The target is an antitoxin SocA-like Panacea domain-containing protein from Chitinophaga, possibly just one domain of it. Its site spanned helices and loops, mixing aromatic and aliphatic side chains with a few charges.

Target sequence: MYPASLIAYAFVQRGIAERNYISQLKLQKMVYFAQGYHLSQFGRPLIIEDIEAWKFGPVVPDIYIQYSIFGRSPIVETDILAYDQELRSKLKTLDSQAWQAINYTWEATRDVSARRLSEWTHEPDGPWQKYYYAKDDGEGNRKVIDNKDIQDFFRKFLAKTN

Starting 80-residue minibinder: NGLTLEEFYEKILDSDVFVSEDTDERARFLIEVLGAYLREKKANGEDAGLMYFISRSFYNFIKNRASEEVKKELEDVIAL

Computed backbone of the complex, before any changes:
């Protein structure tokens, strides 16, 4: 398992290198997809942090806050981030399974709009919908999407697309 | 005292504040977002693991763009 910030950084750098710059909204969906791929293929989470069900789809709050300085604009550079050099170095710690999840996700999503990806995550009977509309017990708490539900969905979803 | 982190995320996606030429307006919005993040981490008993680096990134963004008043507001939030 890796910090979500590192997996997000891998996608951001891929976008910069290919001049296919990504927004925060798209970044969140890519990290969600990579987690689902990794869970489905390897039976273990890719990221340490929980994924939450928010209005516009699955979100990792730490990724949002990390890139919030860009607002909704495409992320064209990372040198303003205080953690930039450490994240560059830590990319070398990613194993082959992590890169397989990242590379598969990039190819599957690079040409799909952030809006389309967000709409896709709202699919009926999907993991997001299960937790976003779950009854609130009065615990004013995060709507965490269980990794088992993500794994089960992606096993089914990826079987259809391959 | 304000919006949740999720509510701020919705505002970022709907707002044109990040296309504004008013750098103090953008910086104050981000300071509120950071405050919401810190409050949520504290309320959940979670470690604010990236907090130091995120605060430094916000400071890098605003230090040459925002007024001294706004820089002091950021410092007050970081002290939480």
């Amino acid at each position: 398992m890796y910090p979500a910030s590192l997996i997000a950084y891998a996608f951001v750098q891929r976008g910069i290198a290919e001049r296919n710059y990504i927004s925060q909204l798209k970044l969140q969906k890519m990290v969600y997809f990579a987690q689902g791929y990794h869970l489905s293929q390897f039976g273990r989470p890719l990221i340490i942090e929980d994924i939450e069900a928010w209005k516009f789809g699955p979100v990792v709050p730490d990724i949002y806050i990390q890139y919030s300085i860009f607002g909704r604009s495409p992320i064209v550079e990372t040198d303003i981030l205080a953690y930039d050099q450490e994240l560059r170095s830590k990319l070398k710690t990613l194993d082959s399974q992590a890169w397989q999840a990242i590379n598969y996700t990039w190819e599957a999503t690079r040409d799909v709009s952030a809006r389309r990806l967000s709409e896709w995550t709202h699919e009926p009977d999907g993991p997001w919908q299960k937790y976003y509309y779950a009854k609130d017990d009065g615990e004013g708490n995060r709507k965490v999407i269980d990794n088992k539900d993500i794994q089960d969905f992606f096993r089914k979803f990826l079987a259809k697309t391959n | 005292n304000g919006l949740t982190l999720e509510e701020f995320y919705e505002k970022i996606l709907d707002s044109d504040v990040f296309v504004s030429e008013d750098t103090d307006e953008r910086a104050r919005f981000l300071i509120e977002v950071l405050g919401a993040y810190l409050r949520e981490k504290k309320a959940n008993g979670e470690d604010a693991g990236l907090m130091y680096f995120i605060s430094r990134s916000f400071y890098n963004f605003i230090k040459n763009r925002a007024s001294e008043e706004v820089k002091k507001e950021l410092e007050d939030v970081i002290a939480l």

All structures and binding outcomes here were computed, not measured.

The first candidate combined Tyr9Asp in binder helix 1 with Leu30Gln in helix 2. Tyr9 had rested against the target's Trp54, Val59 and Tyr64, and Leu30 against its Ser68 and Ile69. The pair ranked lower than the start. Gln30 hydrogen-bonded to Ser68, but the Val59 and Ile69 contacts disappeared, so lost nonpolar packing may have been the cost.

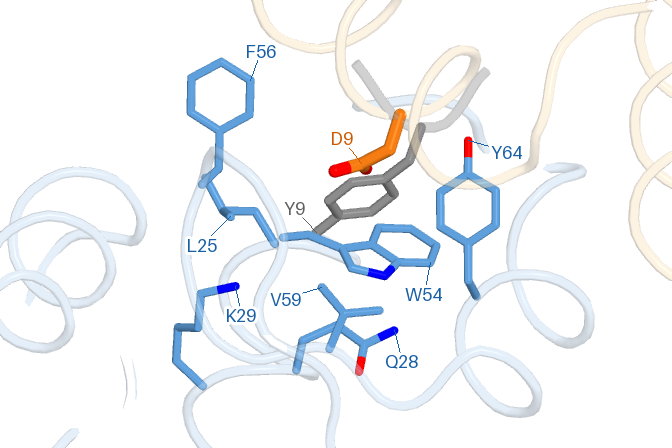
Tyr9Asp near target Trp54, Val59 and Tyr64, with the old side chain gray, the new one orange and target residues blue. Dashes in these pictures mark polar contacts in a single prediction; the description keeps to bonds found in a majority of the models.

Ser57Asn changed a helix 3 residue that touched target Leu81 and hydrogen-bonded to the backbone of Ala82. The predicted effect was negative. Asparagine kept both interactions, leaving no clear explanation.

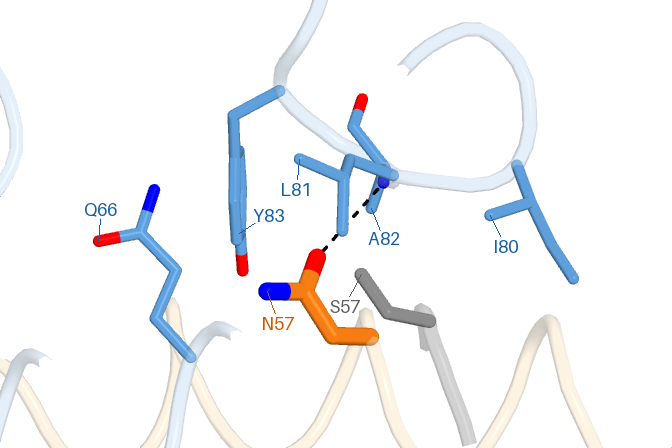
Ser57Asn beside target Leu81 and Ala82.

Next came Val33Trp in helix 2 with Phe53Tyr in helix 3, where the old residues met target Tyr64 and Tyr83, respectively. This candidate was expected to be a far weaker binder, and no reliable complex could be modelled. Tryptophan may have been too bulky, though the added tyrosine hydroxyl could also have been responsible.

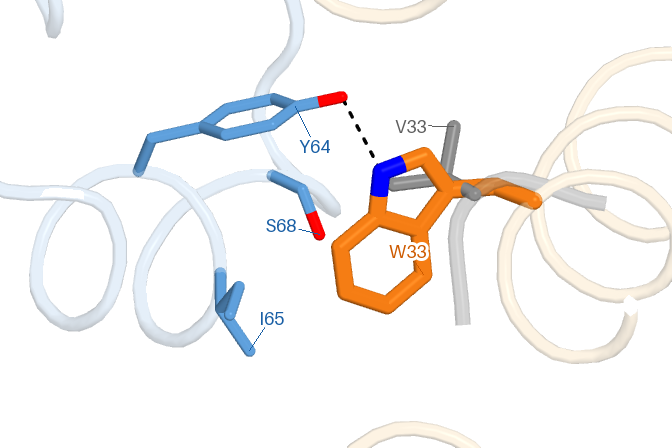
Val33Trp with target Tyr64, Ile65 and Ser68.

Leu5Gln replaced a helix 1 leucine lying against the target's Trp54 and Tyr64. It ranked far lower, with no trustworthy binding arrangement. Those aromatic rings probably suited a hydrophobic neighbor better than a polar amide.

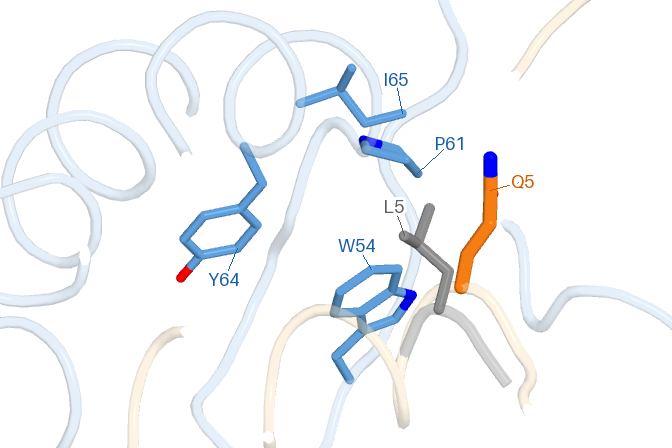
Leu5Gln near target Trp54 and Tyr64.

Ile12Thr, also in helix 1, altered a residue touching target Tyr64 and Gly71. The modelled interface improved, making this the running best. Threonine kept both contacts and added a hydrogen bond to Tyr64, while the binder's backbone bond to that residue moved from Tyr9 to Phe8. The new polar interaction plausibly outweighed a few contacts lost elsewhere.

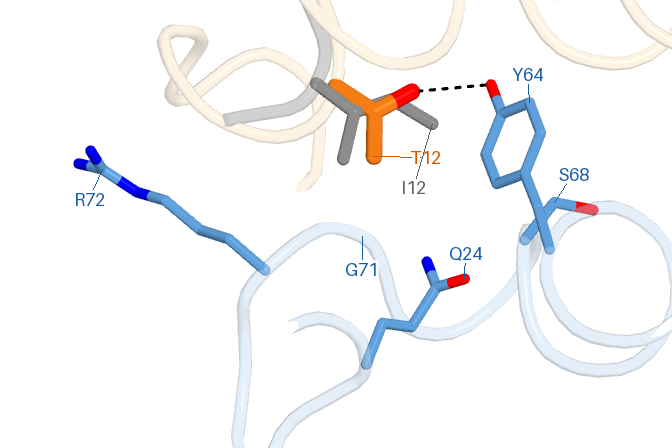
Ile12Thr beside target Tyr64 and Gly71.

Glu10Asp shortened a helix 1 side chain that leaned on target Lys55 and Phe56. The predicted effect was neutral. Aspartate reached both, suggesting that the extra length was dispensable.

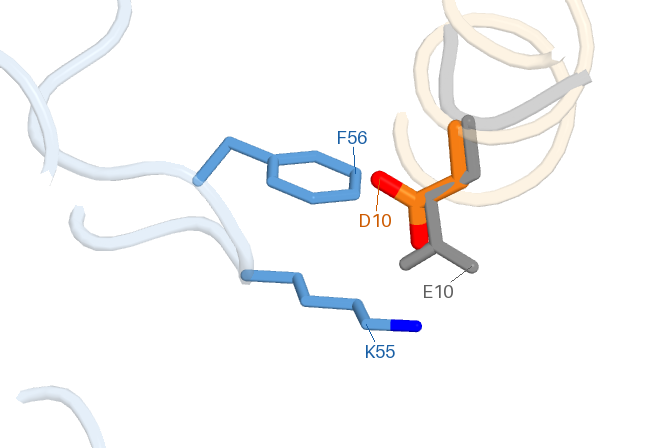
Glu10Asp with target Lys55 and Phe56.

Tyr9Phe was then paired with Val33Leu. Both old residues touched target Tyr64, and Tyr9 also met Trp54 and Val59. The candidate ranked level with the running best. Phe9 additionally reached Gln24 and Leu25, and Leu33 reached Ile65. These gains may have been offset as binder Leu5 left Tyr64 and binder Tyr37 lost its hydrogen bond to Asp62.

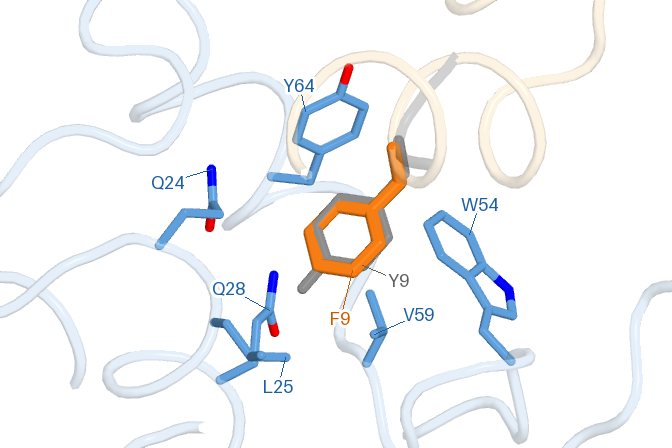
Tyr9Phe among target Gln24, Leu25, Trp54, Val59 and Tyr64.

Asp14Ser in helix 1 came with Leu50Lys in helix 3. Asp14 had only grazed target Arg72, while Leu50 sat against target Asp62. Together the mutations were expected to help, and both joined Thr12 in the running best. Lys50 formed a salt bridge with Asp62, a more natural partnership than leucine offered. Ser14 remained marginal, but the backbones of binder Leu13 and Ser15 gained hydrogen bonds to Arg72, so either mutation could have contributed.

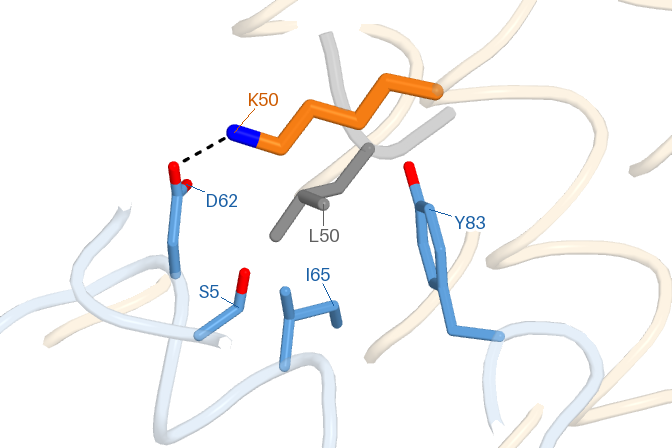
Leu50Lys near target Asp62, Ile65 and Tyr83.

Another candidate combined Phe8Leu and Thr12Glu in helix 1. Both old residues touched and hydrogen-bonded to target Tyr64, Phe8 through a backbone bond, and Thr12 also met Gly71. The modelled interface held steady. Leu8 hardly reached Tyr64, but Glu12 preserved its hydrogen bond, and binder Glu10 gained a salt bridge with target Lys55, perhaps compensating for reduced packing.

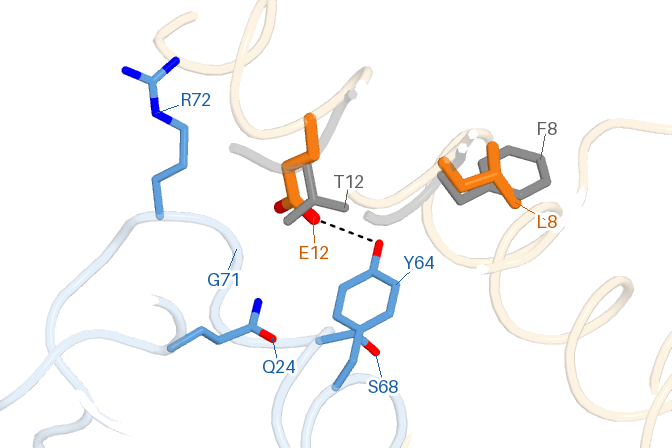
Thr12Glu and Phe8Leu near target Tyr64 and Gly71.

Tyr9Gln removed the ring lying against target Trp54, Val59 and Tyr64. It was expected to bind about as well as the running best. Glutamine gave up Val59 but kept the other two and gained a backbone hydrogen bond to Tyr64. Apparently the ring was not essential.

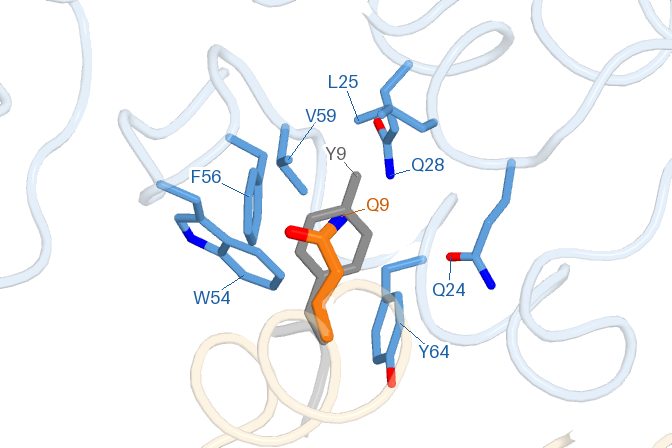
Tyr9Gln with target Trp54, Val59 and Tyr64.

Glu6Arg in helix 1 and Tyr37Lys in helix 2 replaced residues touching target Trp54 and Ile65, respectively. The modelled interface deteriorated sharply. Both contacts survived, and Arg6 added a salt bridge to Glu52 and a hydrogen bond to the Asn141 backbone. However, binder Lys41 and Lys50 both lost their salt bridges to Asp62. Another positive charge at position 37 may have disturbed that cluster, although neither mutation was tested alone.

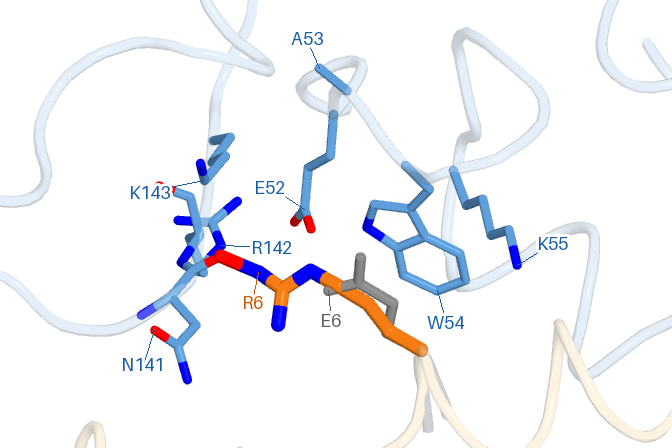
Glu6Arg near target Glu52, Trp54 and Asn141.

Tyr9Asn with Glu10Phe changed neighbors that together covered target Trp54, Lys55, Phe56, Val59 and Tyr64. The ranking was essentially unchanged. Asn9 lost Val59, while Phe10 touched Lys55 and Phe56 just as glutamate had, suggesting some tolerance at both positions.

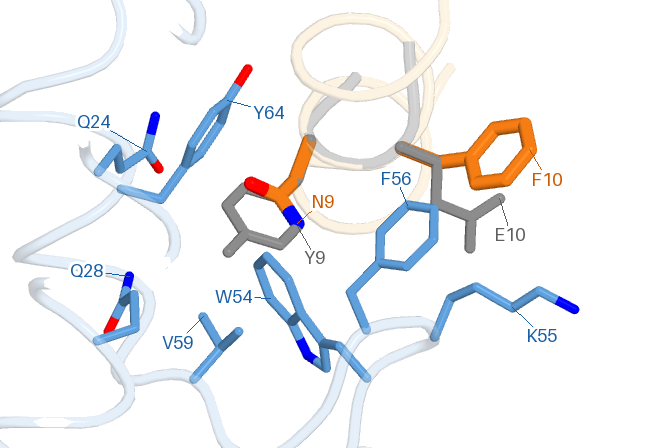
Tyr9Asn and Glu10Phe facing target Trp54, Lys55, Phe56 and Tyr64.

Phe18Gln altered a binder loop residue resting on target Gly71. It was expected neither to help nor to hurt. Glutamine kept the contact, which seemingly did not require an aromatic ring.

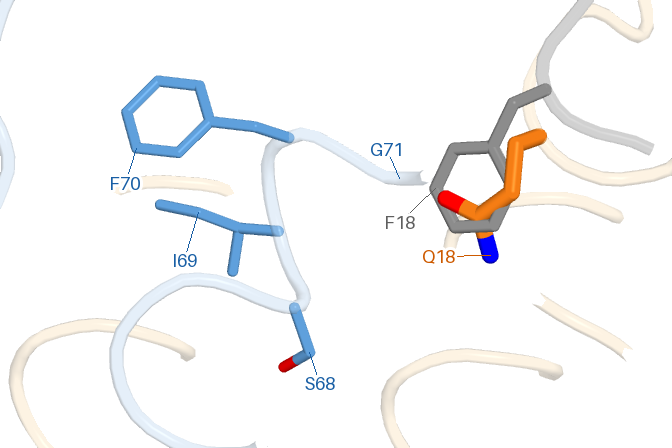
Phe18Gln near target Ile69, Phe70 and Gly71.

Phe8Gln replaced the helix 1 residue that lay against target Tyr64 and shared a backbone hydrogen bond with it. This candidate was expected to be a stronger binder and became the running best. Gln8 kept only the hydrogen bond, while binder Leu5, Phe18 and Leu30 gained packing on target Trp54, Ile69 and Ser68, respectively. Removing the ring may have let the binder settle differently, though some contacts were lost, including binder Lys41's salt bridge, and the earlier pair containing Leu8 had brought no gain.

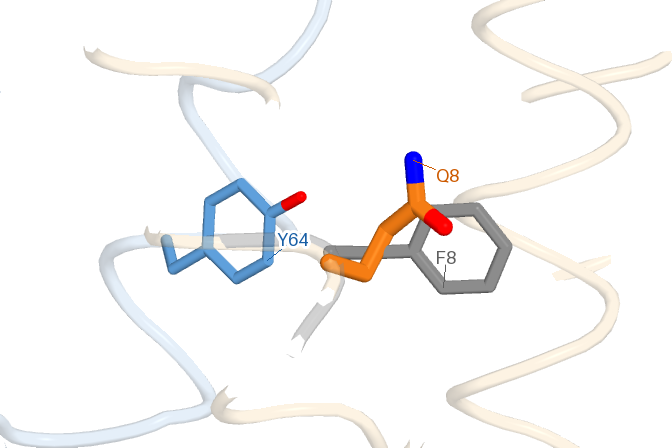
Phe8Gln beside target Tyr64.

Gln8Met revisited that position, now tied to target Tyr64 only by the backbone bond. It ranked about the same, so Gln8 stayed. Methionine retained the bond, suggesting that glutamine's amide was not itself important.

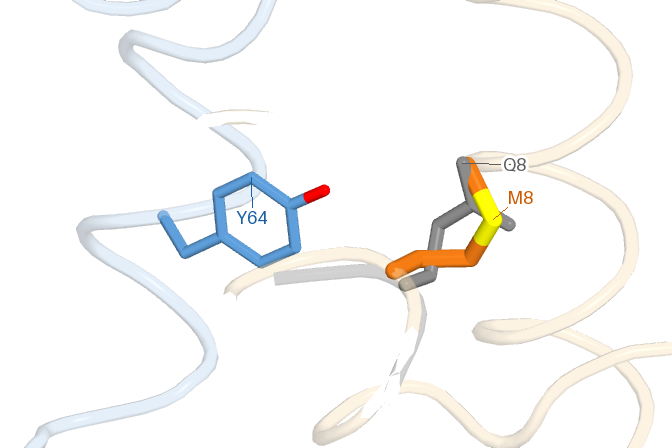
Gln8Met beside target Tyr64.

Tyr9Phe, this time alone, removed the hydroxyl from the ring contacting target Trp54, Val59 and Tyr64. The mutation was expected to hurt and was not kept. Phenylalanine held all three contacts and added Gln24, so the contacts did not explain the decline. Its earlier neutral showing had come with Val33Leu and on a different background.

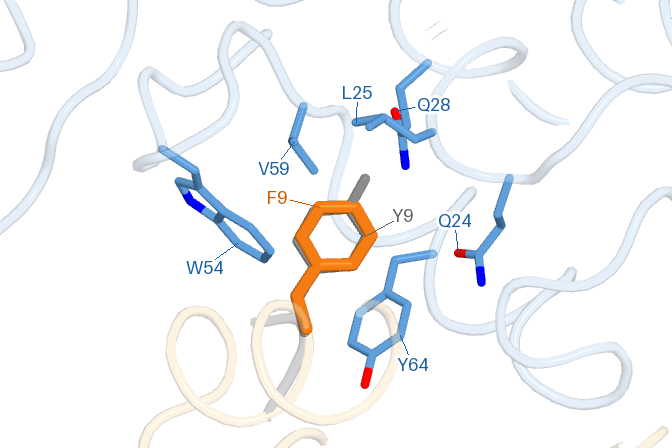
Tyr9Phe with target Gln24, Trp54, Val59 and Tyr64.

The overall best design carried Phe8Gln, Ile12Thr, Asp14Ser and Leu50Lys. It ranked far higher than the start, and its interface was predicted with confidence.

Final sequence: NGLTLEEQYEKTLSSDVFVSEDTDERARFLIEVLGAYLREKKANGEDAGKMYFISRSFYNFIKNRASEEVKKELEDVIAL

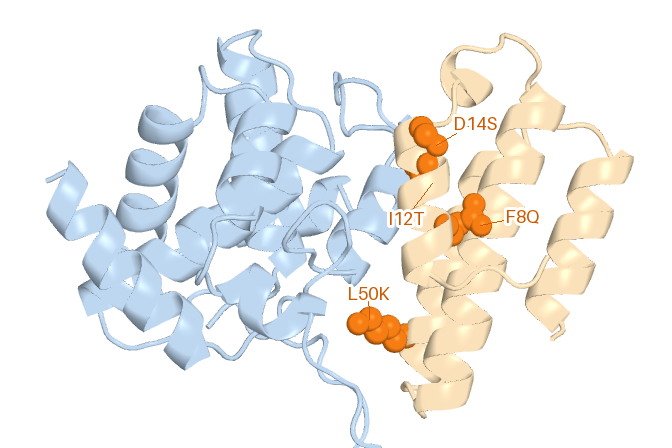
The final complex, with the target pale blue, the binder pale orange and the side chains that differ from the start as orange spheres.

Overall, the predictions favored a binder built around the target's Trp54 and Tyr64, with hydrophobic Leu5 against both and a hydrogen-bonding side chain such as Thr12 beside Tyr64. Binder position 8 did better with flexible glutamine or methionine than with phenylalanine. Tyr9 was never bettered, although neutral amides were tolerated there, and positions 10 and 18 were permissive. Lys50 supplied a positive partner for target Asp62, in a favorable pairing with Ser14. Binder Leu30, Val33, Tyr37, Phe53, Ile54, Phe58 and Phe61 provided nonpolar cover for target Tyr64, Ile65, Ile69 and Tyr83.

The predictions argued most strongly against glutamine at position 5 and the pairs Val33Trp with Phe53Tyr and Glu6Arg with Tyr37Lys. They also disfavored Ser57Asn, Tyr9Phe alone, and Tyr9Asp with Leu30Gln.